# An antibody Fv against a bacterial DsrE family protein

The target was a bacterial DsrE family protein: MAEELKLLIHVAQKERWDIATKNALNFLKTAKEGETLKVVLIANGDSVTRCTKCDRALFDNLKQLVLDGGKVFLCENSLRNFEIPKSRLPEVFDTVPAAIRALVDYQRDGWIYVRP

The starting Fv, numbered sequentially along each chain, was: VH: QVQLVQSGAEVKKPGSSVKVSCKASGGSIFDYAYGWVRQAPGQGLEWVGSVILLKGKINYARKFQGRVTITADKSSNIAYMELTSLRFEDTAVYYCARMYKGYAPDYPGHHYYAMGVWGQGTTVTVSS VL: QSALTQPPSASGSPGQSVTISCTGTYNDVGRYPYVSWYQQHAGKVPKLMIFEGKPASSGVPDRFSGSKSGNTASLTVSGLQAEDEADYYCSSNAGSPLNLVFGGGTKLTVL

Co-folded model of the target and the binder:
């Protein structure tokens, strides 16, 4: 069986989106023969406010990440705190009920945590 | 503020095809889910198909499978629904809509959609 | 795949409450937490009224509410007004998130 490498990137501040997204894209480019690479971004706190008005460069990188098989989750508690309706988010974003719980669950399932 | 503007009314003969356009403003057509619904005169709403272009997902109602194609032009921000081999019963108003996404309590992957913001509709009349 | 079942008509007097039912199967209603509801005035474009059990936008009055039990969902319109006279459709997903199914519609008359 091919080795599976699972990267979990936590975005806790809106200023960290650019480097977090680049890290995810760069990670996916490092696959060696026999490896399957997976990456998930989980965002909470004020980082979720960036989703309503992403600049073009960030949004294009997030779309490329999703096209490359990455997943991007926003915390529903954080969205609620900033009054961002989850039903109208672009398809590049998905949600989790609580980011802290999702971060624990992913790590217990063998995902390696990075906070850029 | 999303706006969807559809192409004008069309009169078609049986056996021909129609291609209805839906131009989006307030965001790229590529970034959201879109649905197509029709309504024959005096009848209810009938789902035709839905698409998430970013994720390459396209679903058609079984009734239309093989006759309908949903496409989009990202540069013009226009979605299209083409229906071929037209019949008299295809006479209807055709609507596009940007869909809203709902989340089931079970995590993850339990999503559902609704027709959120509607276009004005395009009347297609199939007549000999 | 299969249409959801709605009563063909409903009526009430101004100020009263009316409930419209929408029944499907487990696979197209029961397994989802909500159904959606649309209002269509004669000759007009349908409008999403209820999404996730609540008014879909700030333009939808609070007197519209949705509920679901098992395979049956309900739209309740309280404090009926003349402007509520319209056709109402429910919708849900048919086994897949992108597959929609609609009810046959209910004509609501305000007496």
């Amino acid at each position: 069986m091919a080795e599976e490498l699972k990267l979990l990137i936590h975005v806790a501040q809106k200023e960290r989106w650019d480097i977090a997204t680049k890290n995810a894209l760069n990670f996916l480019k490092t696959a060696k023969e026999g490896e399957t690479l997976k990456v998930v971004l989980i965002a909470n706190g004020d980082s979720v406010t960036r989703c309503t008005k992403c600049d073009r460069a960030l949004f294009d990188n997030l779309k490329q990440l999703v096209l490359d098989g990455g997943k991007v989750f926003l915390c529903e508690n954080s969205l609620r705190n900033f009054e961002i309706p989850k039903s109208r988010l672009p398809e590049v974003f998905d949600t989790v009920p609580a980011a802290i719980r999702a971060l624990v669950d992913y790590q217990r399932d063998g995902w390696i945590y990075v906070r850029p | 503020q999303v706006q969807l503007v559809q192409s004008g009314a069309e009169v078609k003969k049986p056996g021909s095809s129609v291609k209805v356009s839906c131009k989006a403003s307030g965001g790229s057509i590529f970034d959201y889910a879109y649905g197509w619904v029709r309504q024959a005169p005096g009848q209810g709403l009938e789902w035709v198909g839905s698409v998430i272009l970013l994720k390459g997902k396209i679903n058609y109602a079984r009734k239309f499978q093989g006759r309908v194609t949903i496409t989009a032009d990202k540069s013009s921000n226009i979605a299209y629904m083409e229906l071929t081999s037209l019949r008299f019963e295809d006479t209807a108003v055709y609507y596009c809509a940007r869909m809203y996404k709902g989340y089931a309590p079970d995590y993850p992957g339990h999503h559902y959609y609704a027709m959120g913001v509607w276009g004005q509709g395009t009347t297609v009349t199939v007549s000999s | 795949q299969s249409a959801l079942t709605q009563p063909p008509s409903a009526s009430g007097s101004p100020g009263q409450s009316v409930t419209i039912s929408c029944t499907g199967t487990y696979n197209d209603v029961g397994r989802y937490p909500y159904v959606s509801w649309y209002q269509q005035h004669a000759g007009k474009v349908p409008k999403l009224m209820i999404f996730e059990g609540k008014p879909a936008s700030s333009g939808v009055p609070d007197r519209f509410s949705g509920s679901k039990s098992g395979n049956t969902a309900s739209l309740t319109v309280s404090g009926l007004q003349a402007e509520d006279e319209a056709d109402y459709y429910c919708s849900s997903n048919a086994g897949s998130p992108l597959n929609l199914v609609f009810g046959g519609g209910t004509k609501l008359t305000v007496l």

All structures and changes in binding described here were computed, not measured.

## Around target Lys63 and Glu91

The first mutant carried heavy-chain D31E, in CDR-H1. Asp31 lay against target Phe59, formed a salt bridge with Lys63 and made a backbone-to-backbone hydrogen bond with Glu91. The model reported impaired binding, so the starting sequence remained the working design. The mutant could not be placed reliably on the target. Glutamate kept the charge, which suggested that its extra methylene did not fit the local geometry.

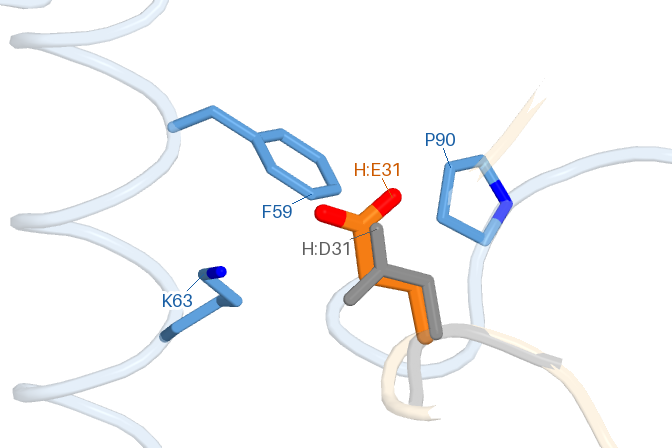
Heavy-chain D31E near target Phe59, Lys63 and Pro90, with the old side chain gray, the new one orange and target residues blue. Each close-up shows one of several predicted models, with close polar atoms joined by dashes; the text goes by what most predictions agree on, which may be fewer bonds.

Next came heavy-chain I52N and K101Q together. Ile52, in CDR-H2, rested against target Glu91, while Lys101, in CDR-H3, formed a salt bridge with that glutamate and a main-chain hydrogen bond with Ser87. This mutant was expected to bind far less avidly than the working design. No dependable binding mode emerged. Losing both a nonpolar neighbor and a countercharge for Glu91 was a plausible cause, though the two effects could not be separated.

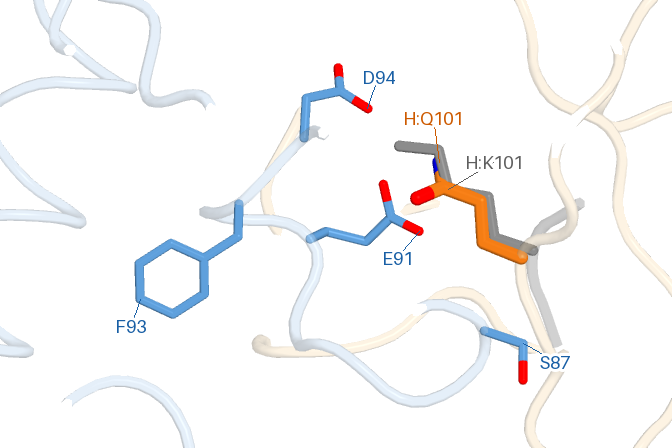
Heavy-chain K101Q, laid onto the earlier design's pose, with target Ser87, Glu91, Phe93 and Asp94.

## CDR-H3 beside target Lys86

Heavy-chain Y103H replaced a tyrosine that leaned on target Lys86. As far as predicted binding went, the edit was neutral, and it was not kept. His103 hydrogen-bonded to target Glu76 and Lys86 and lay against Glu76. Light-chain Glu52 gained a salt bridge to Lys86, while heavy-chain Lys55 lost its close fit against target Glu91. The new polar contacts may have done little more than replace bonds to water.

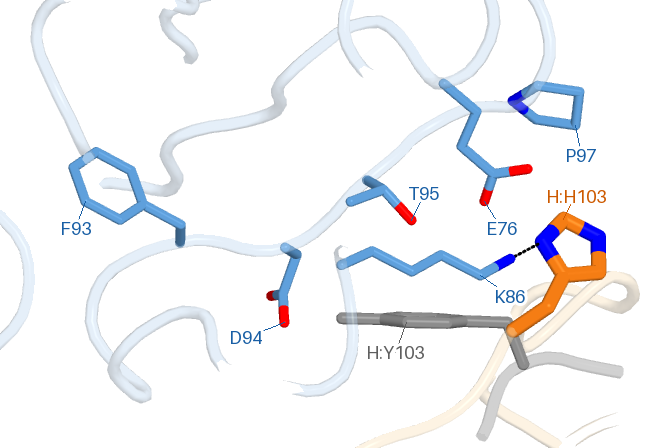
Heavy-chain Y103H among target residues including Glu76, Lys86 and Thr95.

Heavy-chain Y103L exchanged the same ring beside target Lys86 for an aliphatic side chain. Computed affinity stood about level with that of the working design, which stayed unchanged. Leu103 settled against target Glu76 and Pro97, and heavy-chain Lys101 picked up van der Waals contact with Glu91. The position seemed able to trade one set of neighbors for another at little cost.

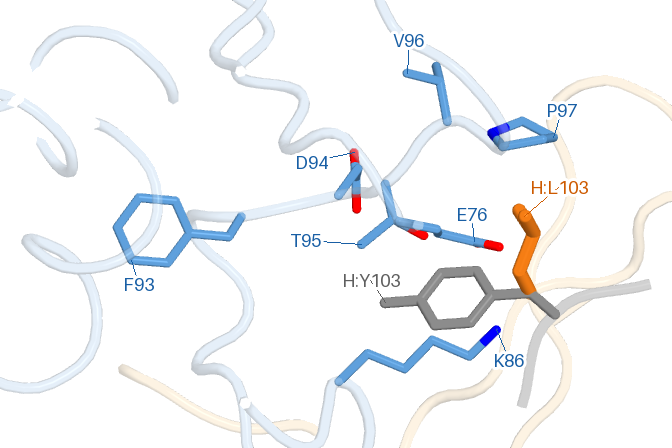
Heavy-chain Y103L with nearby target residues, including Glu76, Lys86 and Pro97.

## The target helix and the loop bearing Glu91

Heavy-chain L54H altered a CDR-H2 leucine that nestled between Lys63, Val66 and Leu67 of a target helix and Glu91 and Val92 of a target loop. The edit left the modelled hold on the target much looser and was dropped. The complex became too uncertain to assign contacts. A flat, polar imidazole was probably a poor match for a site lined largely by aliphatic carbon.

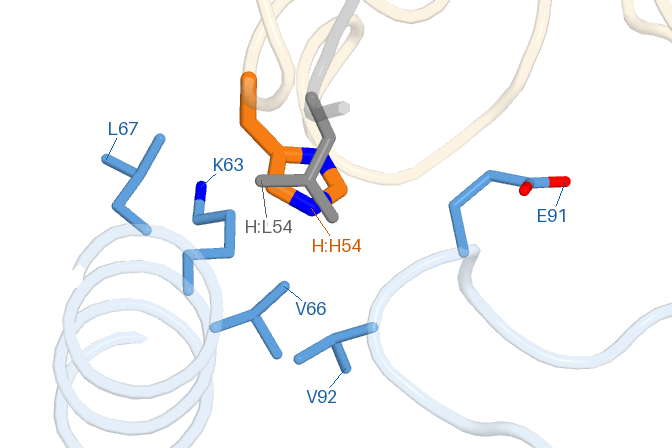
Heavy-chain L54H with target Lys63, Val66, Leu67, Glu91 and Val92.

The next mutant combined heavy-chain A33L and Y103R. Ala33, in CDR-H1, only grazed target Glu91, and Tyr103 lay on Lys86. With both installed, the Fv was predicted to be a far inferior binder, and neither was retained. It found no convincing position on the target. Leucine might have crowded the space near Glu91, or arginine might have been repelled by Lys86, but the pair did not distinguish these explanations.

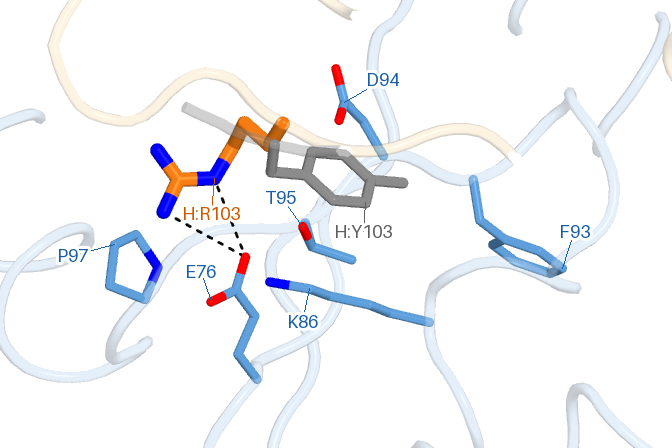
Heavy-chain Y103R with surrounding target residues, including Glu76, Lys86 and Asp94.

Heavy-chain K101R substituted another base for the lysine that paired with target Glu91 and bonded to the Ser87 backbone. The model returned improved binding, and this mutant became the working design. Arg101 preserved both interactions, lay along Glu91 and added hydrogen bonds to the backbone of target Pro90 and Phe93. Heavy-chain Tyr103 also gained a hydrogen bond to the Lys86 backbone. The likely advantage was the broad guanidinium group, which could engage the loop's carbonyls while still balancing the acid.

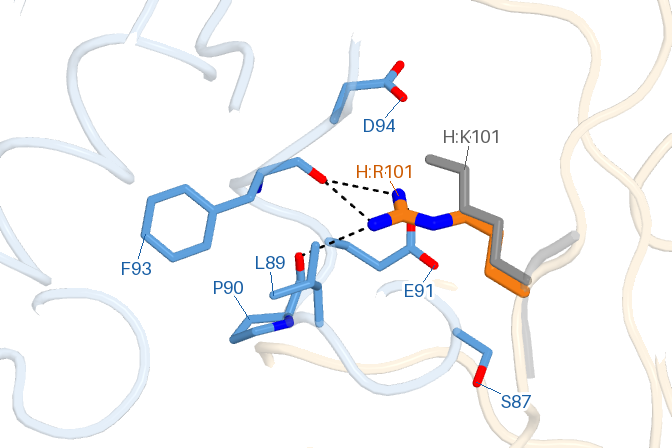
Heavy-chain K101R with target Ser87, Leu89, Pro90, Glu91, Phe93 and Asp94.

Heavy-chain Y32G and Y113F were then tried on this new background. In the starting complex, Tyr32 of CDR-H1 covered target Leu89 and Pro90, and Tyr113 of CDR-H3 both touched and hydrogen-bonded to Glu91. The mutant was predicted to bind much less avidly than the working design and was discarded. Its orientation on the target was unresolved. Removing the ring over Pro90, the hydroxyl that bonded to Glu91, or both could have been responsible.

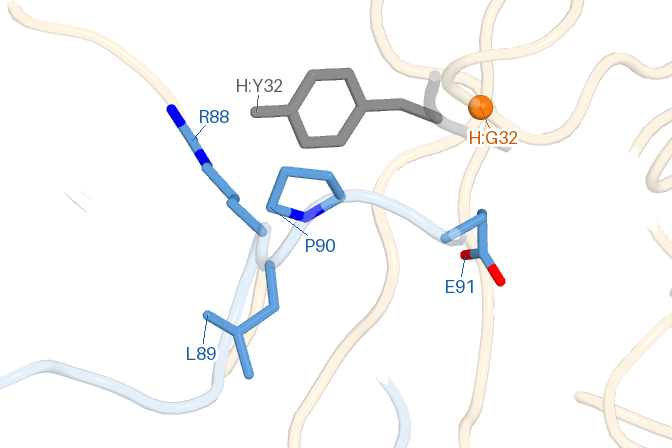
Heavy-chain Y32G with target Arg88, Leu89, Pro90 and Glu91.

Another mutant paired heavy-chain F30L with A33L. These CDR-H1 residues made only glancing contact, Phe30 with target Lys63 and Ala33 with Glu91. For predicted binding the combination was strongly detrimental, and it was set aside. No trustworthy complex was obtained, and such slight contacts did not explain the size of the loss. A33L had now appeared in two much weaker mutants, which made it a suspect, but it was never tested alone.

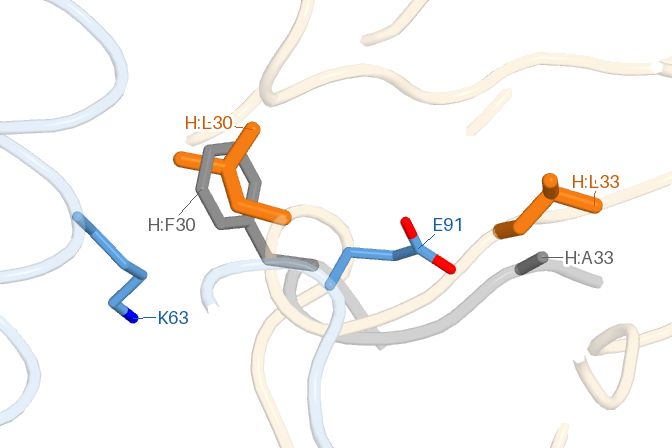
Heavy-chain F30L and A33L with target Lys63 and Glu91.

## CDR-H2 near the helix, CDR-H3 near Arg88

Heavy-chain G56R added a long, charged side chain at a CDR-H2 position with no consistent target contact. Predicted affinity was roughly level with that of the working design, so the edit was not adopted. Arg56 merely brushed target Leu67, and heavy-chain Tyr100 lost its hydrogen bond to target Arg88. There was apparently room for arginine, but it found no firm partner in this mutant.

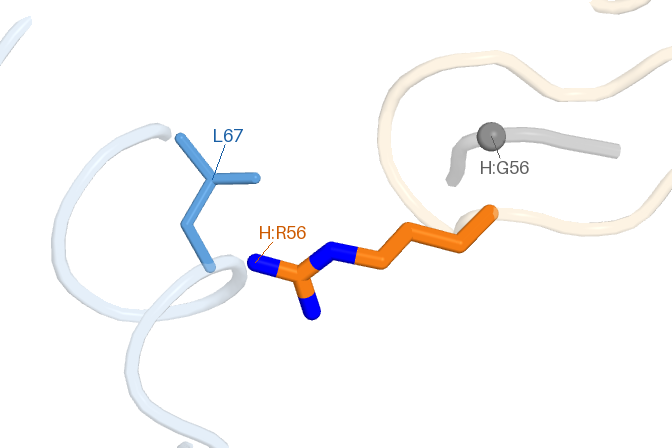
Heavy-chain G56R beside target Leu67.

Heavy-chain L54A was combined with Y100L. In the working design Leu54 fitted against target Lys63, Leu67, Glu91 and Val92, while Tyr100, in CDR-H3, lay against Arg88 and hydrogen-bonded to it. The pair left the computed grip far looser and was not carried forward. The model could not settle on an arrangement for the complex. Alanine would have left the hydrophobic site underfilled, consistent with the sensitivity seen for L54H, although Y100L might also have contributed.

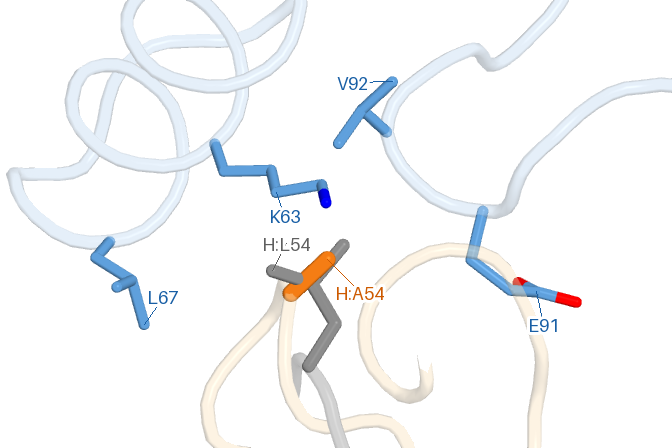
Heavy-chain L54A with target Lys63, Leu67, Glu91 and Val92.

## The two flanks of the target loop

Heavy-chain Y103P removed a tyrosine that by now touched target Lys86 and Thr95 and hydrogen-bonded to the Lys86 backbone. With proline installed, the Fv was predicted to be an essentially equivalent binder, and the working design stood. Pro103 made no lasting contact with the target. Heavy-chain Lys55 gained a salt bridge to target Asp94, while heavy-chain Tyr100 lost its hydrogen bond to Arg88. Along with the histidine and leucine mutants, this suggested that the contacts of Tyr103 were dispensable or easily compensated.

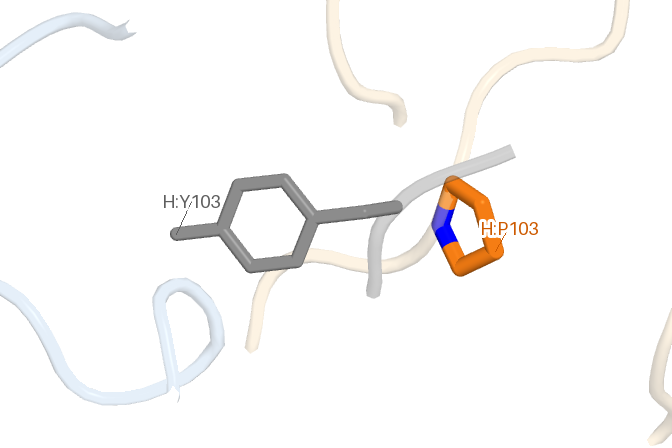
Heavy-chain Y103P, with the old binder laid onto the new pose and no target residue near enough to be drawn.

Heavy-chain D31P and Y107F came next. Asp31 still engaged target Phe59, Lys63 and the Glu91 backbone, whereas Tyr107, in CDR-H3, had no regular target partner. The model gave severely impaired binding, and both edits were dropped. The mutant's placement was too doubtful to interpret. Proline would have removed the charge facing Lys63 and constrained the backbone, making D31P the likelier cause given the response to D31E, but an indirect effect of Y107F could not be excluded.

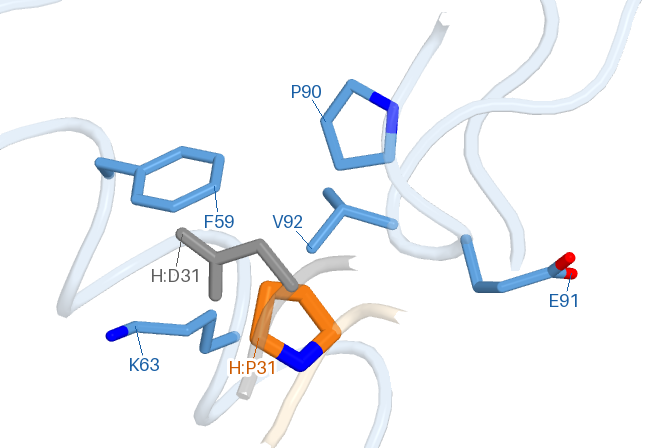
Heavy-chain D31P with target Phe59, Lys63, Pro90, Glu91 and Val92.

Heavy-chain G56R was tried again, now with Y103F. Gly56 had no persistent contact, and Tyr103 lay on target Lys86 and Thr95 while bonding to the Lys86 backbone. This mutant was expected to bind more avidly, and it became the working design with both edits.

Arg56 now hydrogen-bonded to the backbone of target Leu67, and Phe103 stayed against Lys86 and Thr95 without the hydrogen bond. Heavy-chain Arg101 gained a hydrogen bond to the target Leu89 backbone and light-chain Glu52 gained one to Ser87, while heavy-chain Tyr100 lost its bond to Arg88. A small reseating of the interface might have accounted for the gain. Because G56R alone had been neutral and Y103F was never tried alone, the benefit could have come from phenylalanine or from the combination.

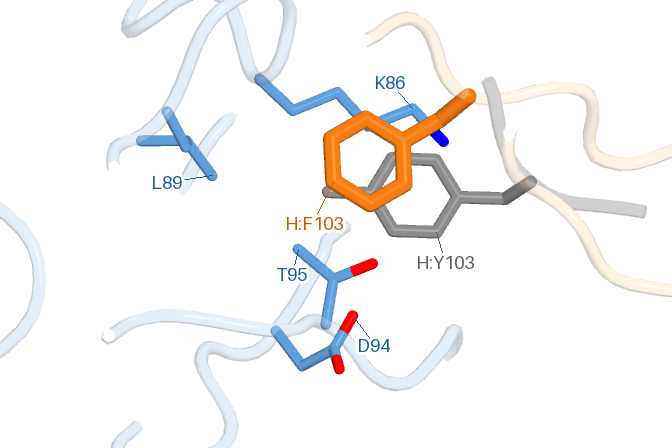
Heavy-chain Y103F with target Lys86, Leu89, Asp94 and Thr95.

Heavy-chain Y100D changed a tyrosine that still rested on target Arg88 but no longer hydrogen-bonded to it. In terms of predicted binding the edit was beneficial, and it entered the working design. Asp100 stayed against Arg88 and formed a salt bridge with it, and light-chain Phe51 also came to lie against that arginine. A complementary charge probably served Arg88 better than the tyrosine ring had.

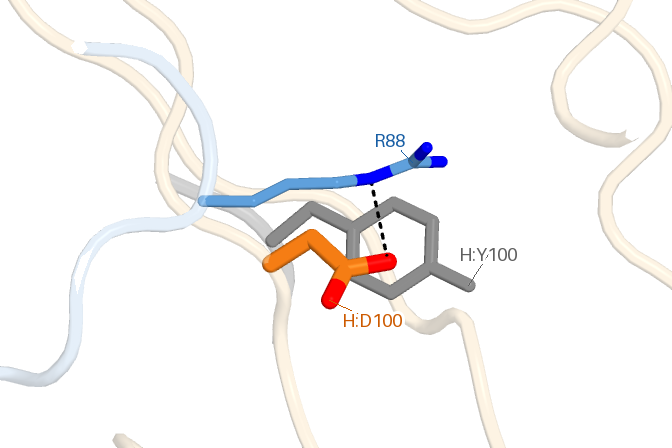
Heavy-chain Y100D beside target Arg88.

## The interface as a whole

The best design carried heavy-chain G56R, Y100D, K101R and Y103F. It was predicted to bind far better than the starting Fv, with a confidently modelled interface.

Its sequence was: VH: QVQLVQSGAEVKKPGSSVKVSCKASGGSIFDYAYGWVRQAPGQGLEWVGSVILLKRKINYARKFQGRVTITADKSSNIAYMELTSLRFEDTAVYYCARMDRGFAPDYPGHHYYAMGVWGQGTTVTVSS VL: QSALTQPPSASGSPGQSVTISCTGTYNDVGRYPYVSWYQQHAGKVPKLMIFEGKPASSGVPDRFSGSKSGNTASLTVSGLQAEDEADYYCSSNAGSPLNLVFGGGTKLTVL

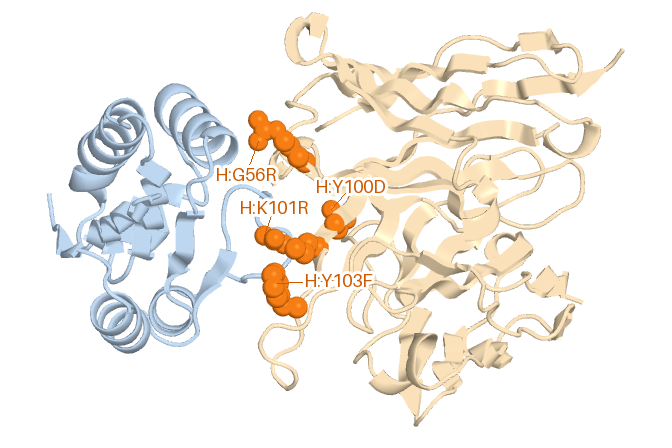
The whole final complex, with the target pale blue, the binder pale orange and side chains that differ from the start shown as orange spheres.

The predictions favored a binder that surrounded target Glu91 and matched the charges along its loop. Heavy-chain Ile52, Lys55, Arg101 and Tyr113 converged on that glutamate, and both basic residues also paired with target Asp94. Arginine was preferred to lysine at heavy-chain 101, apparently for its extra bonds to the target backbone. Aspartate was preferred to tyrosine at heavy-chain 100, opposite target Arg88, which light-chain Phe51 and Ala56 also contacted.

On the helical side, the models favored an aliphatic leucine at heavy-chain 54, against target Val66, Leu67 and Val92, and a short acid at heavy-chain 31, facing Lys63. Heavy-chain 56 and 103 were more permissive, with arginine and phenylalanine giving a predicted gain when introduced together.

The clearest edits to avoid were lengthening heavy-chain Asp31 and putting histidine in place of heavy-chain Leu54. With less certainty, since they were tested only in pairs, the predictions also argued against enlarging heavy-chain Ala33, shrinking Leu54, stripping the Tyr32 ring from target Pro90, or removing the positive charge and hydrogen-bond donors around target Glu91.